# Reshaping a minibinder for the flagellar chaperone FliS

The starting design was a 66-residue minibinder that laid two helices and their connecting loop against FliS, a flagellar secretion chaperone from Burkholderiales.

Target sequence: MVSSPFGRAQQFARMYAQVGLETEVEAASPHQLVLMLFDGFLESVGRARLAMQAKLIEVKCQQIGRAVRILDEGLRAALDLEAGGDVAHNLHALYSYVISRLTLANLRNDVSILEEADRLIRPIREAWVEIGPQVARGARA

Starting design: MIDVENLSEEEKEEYFKEVTKNFRKQLREKAKKAKNEEELFSFLSFERLGKLKDFIEKVIGGEDDE

The binder's first helix set Phe16 and Phe23 against a largely hydrophobic stretch of FliS that included Leu91, Tyr97 and Ile124. Its loop gathered around target Trp128 and made backbone hydrogen bonds with Ala78 and Asp80. Its second helix covered target Leu33, Met36 and Ile70.

Every verdict on binding here comes from a calculation on a predicted structure, with nothing measured. Each step modified the best design so far, the incumbent, and its substitutions were carried forward only if predicted binding improved.

## 1. Positions 5 and 58

Changing glutamate 5 to lysine and lysine 58 to glutamine left computed binding about the same. Binder position 5 had no lasting contact with either charge, and Gln58 only grazed target Arg69, so the interface probably felt little difference.

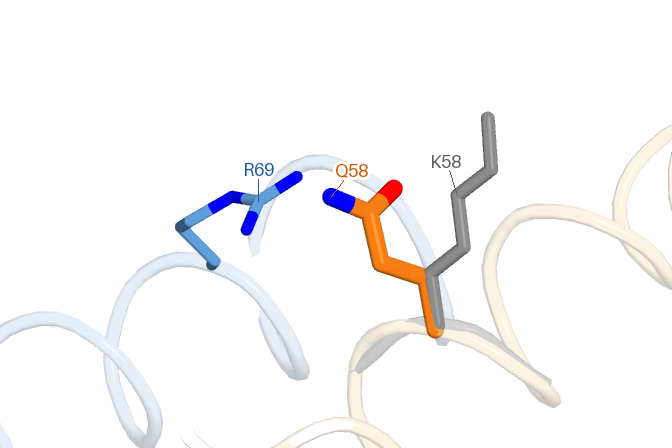
Lysine 58 to glutamine beside target Arg69, with the old side chain gray, the new one orange and the target blue. Each close-up shows one of several predicted models, with close polar atoms joined by dashes; the text follows the consensus of the predictions, so the two can differ.

## 2. Positions 26 and 63

Glutamine 26 to glutamate and glutamate 63 to leucine gave a comparable predicted binder. Binder residue 26 rested against target Val87 whether neutral or charged. Leu63, in the binder's tail, merely skimmed a polar patch around target Arg47, an unpromising surface for leucine.

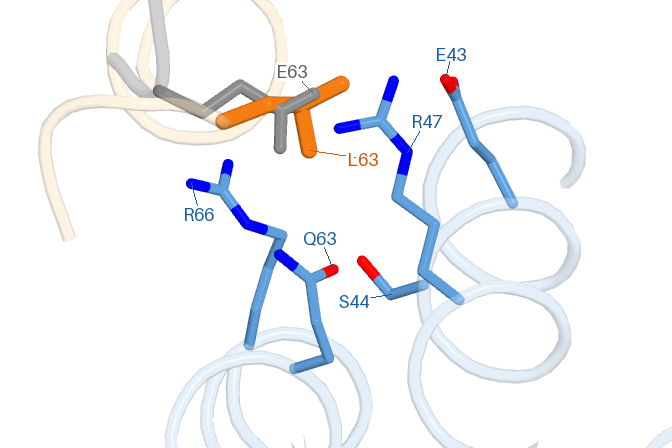
Glutamate 63 to leucine, with target Glu43, Arg47 and Gln63.

## 3. Positions 42 and 61

With serine 42 to lysine and glycine 61 to isoleucine, computed binding held level. Binder residue 42 stayed at the fringe, near target Asp80. Ile61 made fuller contact with target Leu21 than glycine had, but this hydrophobic pairing brought no evident benefit.

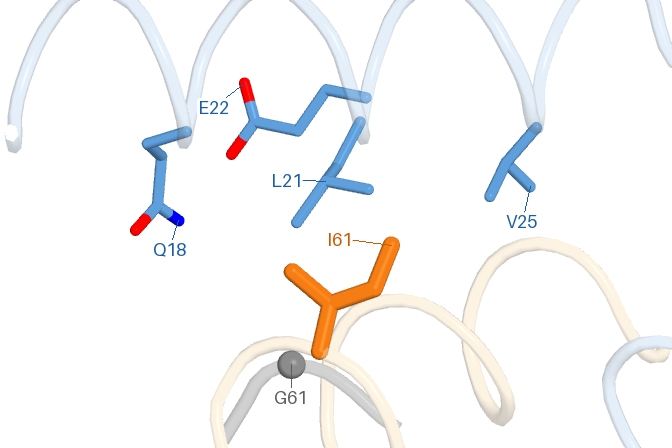
Glycine 61 to isoleucine, with target Gln18, Leu21, Glu22 and Val25.

## 4. Positions 19, 31 and 35

Valine 19 to alanine, alanine 31 to isoleucine and lysine 35 to glutamate made a poorer predicted binder. Shortening binder residue 19 removed its contact with target Asn90. Ile31 met target Ile131 and Gln134, as alanine had, while binder position 35 remained unengaged. Lost packing or added bulk could explain the drop, but neither was isolated.

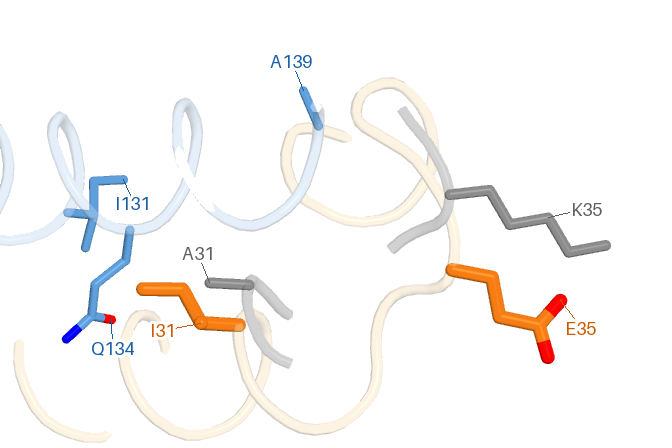
Alanine 31 to isoleucine and lysine 35 to glutamate, with target Ile131, Gln134 and Ala139.

## 5. Positions 12, 15 and 63

Lysine 12 to tryptophan, tyrosine 15 to methionine and glutamate 63 to tyrosine hardly moved computed binding. Binder Trp12 leaned on target Tyr97 just as lysine had, finding no new partner. The binder also gave up faint contacts at position 15 and picked one up between Tyr63 and target Gln18.

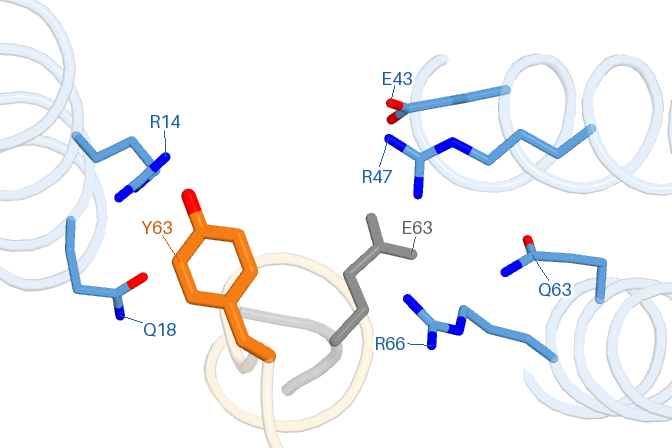
Glutamate 63 to tyrosine, with target Arg14, Gln18 and Arg66.

## 6. Positions 16, 23 and 56

Phenylalanine 16 to leucine, phenylalanine 23 to tyrosine and isoleucine 56 to phenylalanine produced a similar predicted binder. Binder Leu16 lost target Leu94. Tyr23 hydrogen-bonded to the backbone of target Ile124 but let go of Val87 and Trp128, and Phe56 kept isoleucine's partners. These central positions seemed to tolerate other large, mostly hydrophobic side chains.

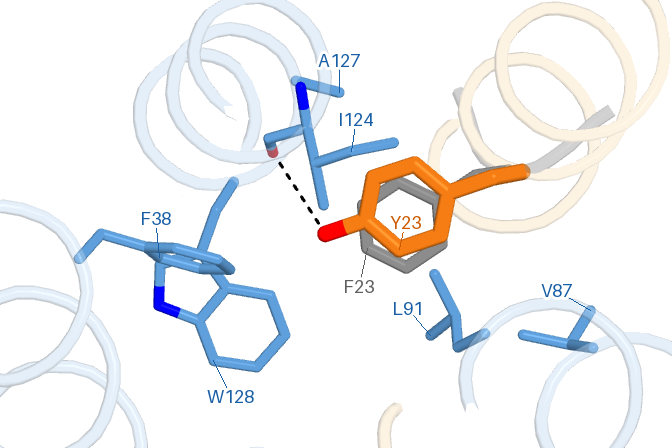
Phenylalanine 23 to tyrosine among target Val87, Leu91, Ile124, Ala127 and Trp128.

## 7. Positions 28 and 63

Computed binding was essentially unchanged by arginine 28 to lysine and glutamate 63 to isoleucine. Binder Lys28 preserved the salt bridge to target Glu130, suggesting that either positive side chain could serve. Ile63 found no stable partner on FliS.

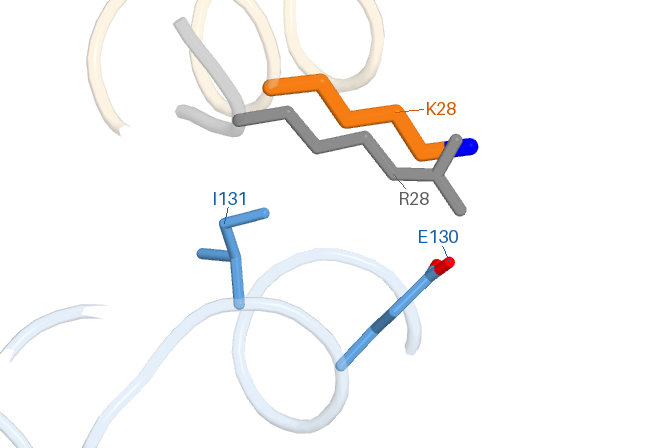
Arginine 28 to lysine, with target Glu130 and Ile131.

## 8. Positions 1 and 13

Methionine 1 to proline and glutamate 13 to tyrosine made a better predicted binder, which became the incumbent. Binder Glu13 had made no lasting contact, whereas Tyr13 lay against target Glu116 and Leu120 and hydrogen-bonded to Arg119. Tyrosine suits such a mixed surface, offering both a ring and a polar hydroxyl. Pro1 did not engage FliS, so Tyr13 was the likelier cause, although the two arrived together.

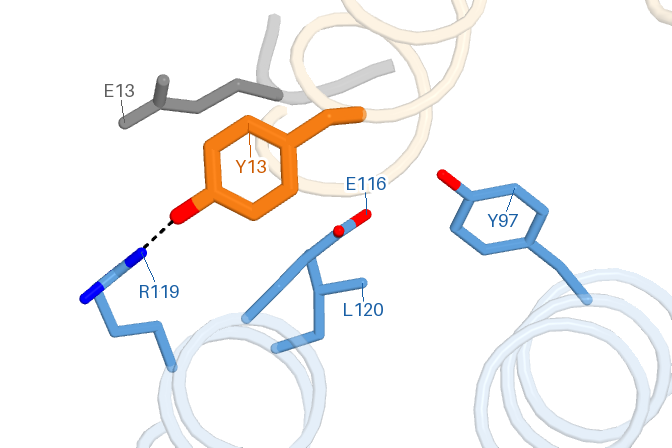
Glutamate 13 to tyrosine, with target Tyr97, Glu116, Arg119 and Leu120.

## 9. Positions 57 and 61

Glutamate 57 to lysine and glycine 61 to leucine roughly matched the incumbent's computed binding. Binder Lys57 removed a like-charge pairing with target Glu22 and formed a salt bridge to Glu26. Leu61 covered target Leu21, Glu22 and Val25. However, binder Phe55, Val59 and Ile60 each lost a partner, which may have offset the gains.

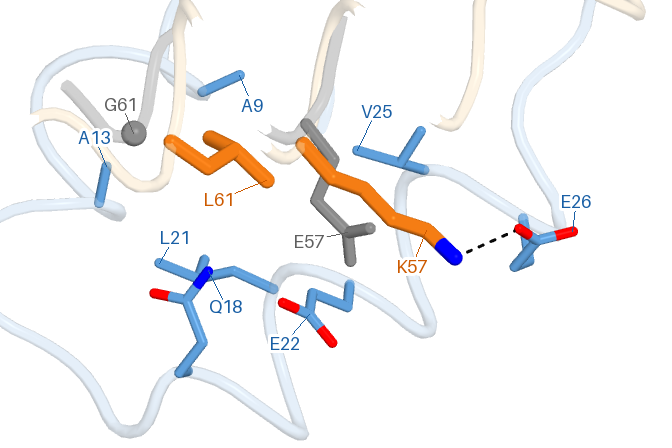
Glutamate 57 to lysine and glycine 61 to leucine, with target Leu21, Glu22, Val25 and Glu26.

## 10. Positions 24 and 31

After arginine 24 to tryptophan and alanine 31 to tyrosine, computed binding went down. Binder Trp24 still met target Ala127 but could not keep arginine's salt bridge to Glu130. Tyr31 reached beyond target Ile131 to Gln134, Val135 and Arg140. The lost charge pair, or a ring too bulky for alanine's place, may have outweighed that wider reach.

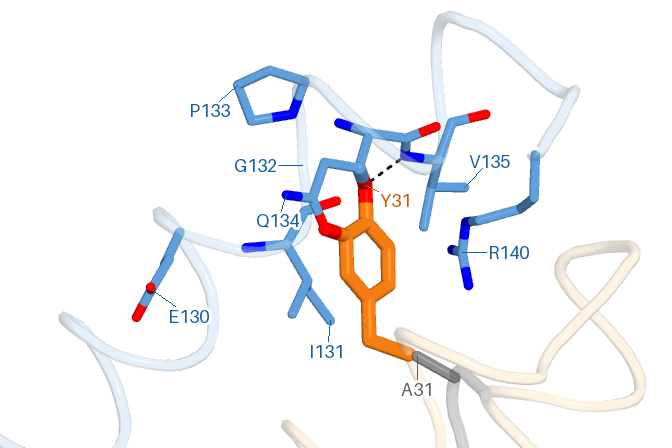
Alanine 31 to tyrosine, with target Ile131, Gln134, Val135 and Arg140.

## 11. Positions 13 and 60

Tyrosine 13 to glutamate and isoleucine 60 to valine yielded a poorer predicted binder. Binder Glu13 only brushed target Arg119, without tyrosine's packing or hydrogen bond. Val60 traded contacts with target Leu21 and Arg66 for one with Met36. The result supported a role for the binder's Tyr13, though valine may have contributed.

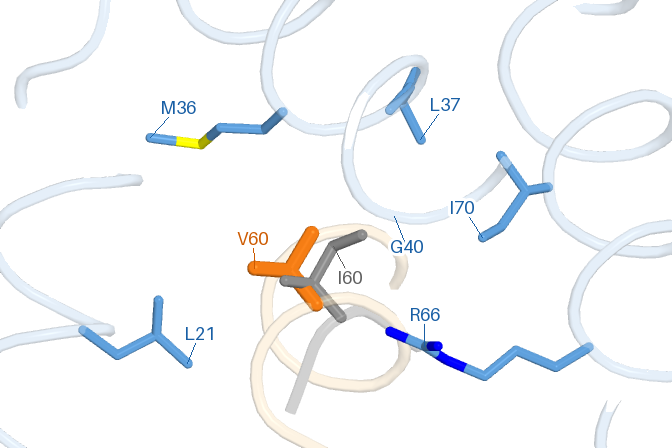
Isoleucine 60 to valine, with target Leu21, Met36 and Arg66.

## 12. Positions 42, 45 and 66

Serine 42 to leucine, serine 45 to glutamate and glutamate 66 to tyrosine sent computed binding down. Binder Leu42 settled against target Ala83, and binder residue 66 stayed free. Glu45 kept the backbone hydrogen bond to target Ala78 but brought a negative charge beside target Asp80. Repulsion there was a plausible cause, though not separately tested.

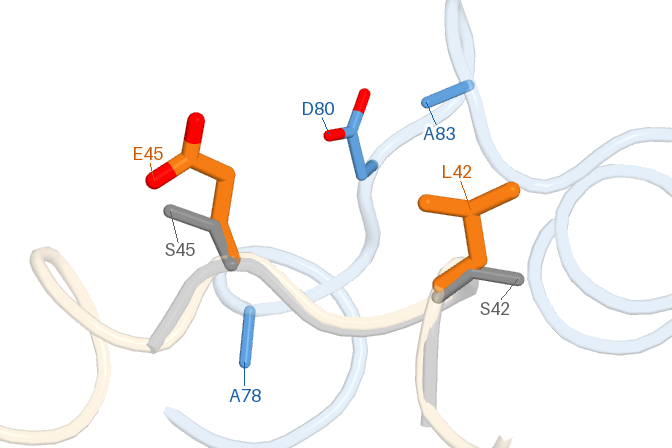
Serine 45 to glutamate and serine 42 to leucine, with target Ala78, Asp80 and Ala83.

## 13. Positions 16, 20 and 63

With phenylalanine 16 to tyrosine, threonine 20 to valine and glutamate 63 to leucine, computed binding went up, and all three entered the incumbent. Binder Tyr16 retained target Ala93, Leu94 and Tyr97 but released Leu120. Val20 gave up threonine's contact with target Pro123 and its hydrogen bond to the Leu120 backbone, nestling among Leu94, Leu120 and Ile124.

Valine has a methyl where threonine has a hydroxyl, which may suit that greasy patch better. Binder Leu63 only grazed target Gln18 and had brought no gain in step 2, pointing toward the first-helix pair without separating its members.

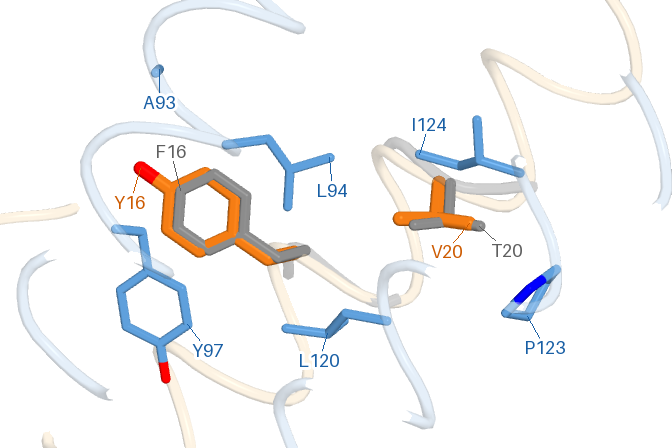
Phenylalanine 16 to tyrosine and threonine 20 to valine, with target Leu94, Tyr97, Leu120 and Ile124.

## 14. Positions 48 and 64

Arginine 48 to tyrosine and aspartate 64 to glutamate made little difference to computed binding. Binder Arg48 had hydrogen-bonded to the target backbone at Ala77 and Leu79. Tyrosine bonded to it at Glu73 instead and lay over Ala77 and Ala78. Binder residue 64 lost its salt bridge to target Arg69, a loss that was either minor or compensated.

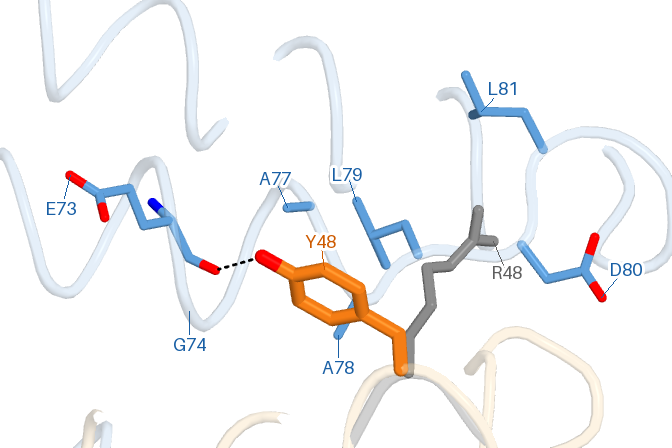
Arginine 48 to tyrosine, with target Glu73, Ala77, Ala78 and Leu79.

## 15. Positions 52, 56 and 60

Leucine 52 to isoleucine, isoleucine 56 to valine and isoleucine 60 to valine gave a predicted binder on a par with the incumbent. All three kept their partners, and binder Val56 also reached target Val25. Valine's acceptance at position 60 here made the loss of Tyr13 a likelier explanation for step 11.

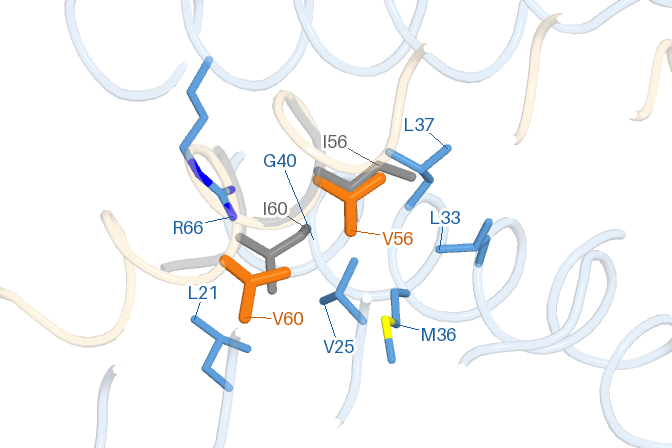
Isoleucine 56 to valine and isoleucine 60 to valine, with target Leu21, Val25, Leu33, Met36 and Leu37.

## 16. Positions 37, 40 and 64

Glutamate 37 to histidine, leucine 40 to tyrosine and aspartate 64 to glutamate resulted in a poorer predicted binder. Binder Glu37 had rested on target Pro30 and Val135 and hydrogen-bonded to the His31 backbone, whereas histidine made only glancing contacts. Tyr40 pressed more closely on target Ile131 and Val135. Binder residue 64 again lost its salt bridge, but step 14 had tolerated that, making positions 37 and 40 the stronger suspects.

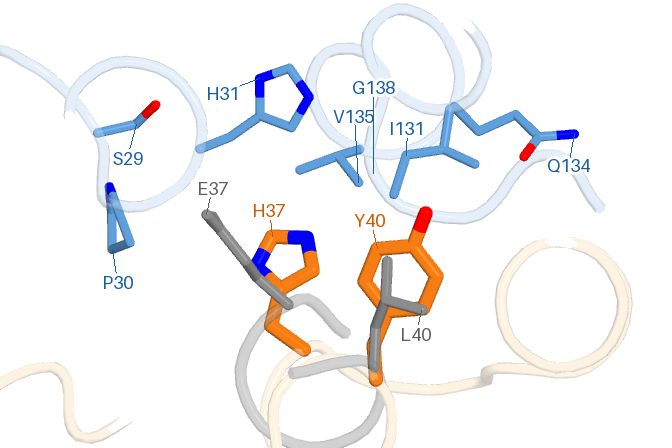
Glutamate 37 to histidine and leucine 40 to tyrosine, with target Pro30, His31, Ile131 and Val135.

## What FliS wants from a binder

The best design came from step 13 and was a far better predicted binder than the start. It carried Pro1, Tyr13, Tyr16, Val20 and Leu63, and its interface was modelled with confidence.

Final design: PIDVENLSEEEKYEYYKEVVKNFRKQLREKAKKAKNEEELFSFLSFERLGKLKDFIEKVIGGLDDE

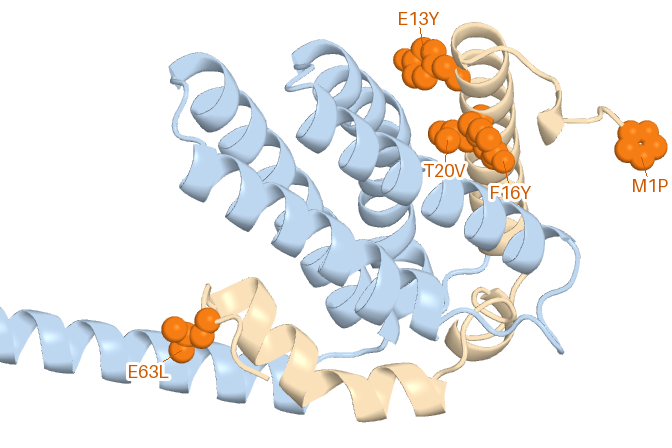
The final complex, with FliS pale blue, the binder pale orange and side chains that differ from the start as orange spheres.

The predictions favored a first helix with tyrosine at position 13, reaching target Glu116, Arg119 and Leu120, and with Tyr16 and Val20 together over the patch around target Leu94. The best design also kept an aromatic residue at binder position 23, valine at 19, arginine at 24 and a positive charge at 28 facing target Glu130.

In the binder's loop, Phe41, Phe43 and Leu44 surrounded target Trp128, though they were never varied. The second helix supplied hydrophobic side chains at 49, 52, 55, 56, 59 and 60, and tolerated similar ones at 52, 56 and 60. Extra contacts at binder positions 61 and 63 showed no clear benefit.

The predictions disfavored designs that removed the binder's Tyr13, trimmed Val19, enlarged Ala31, replaced Arg24, Glu37 or Leu40 with a ring, or put an acid at position 45 beside target Asp80. Each of those warnings rests on substitutions made in combination.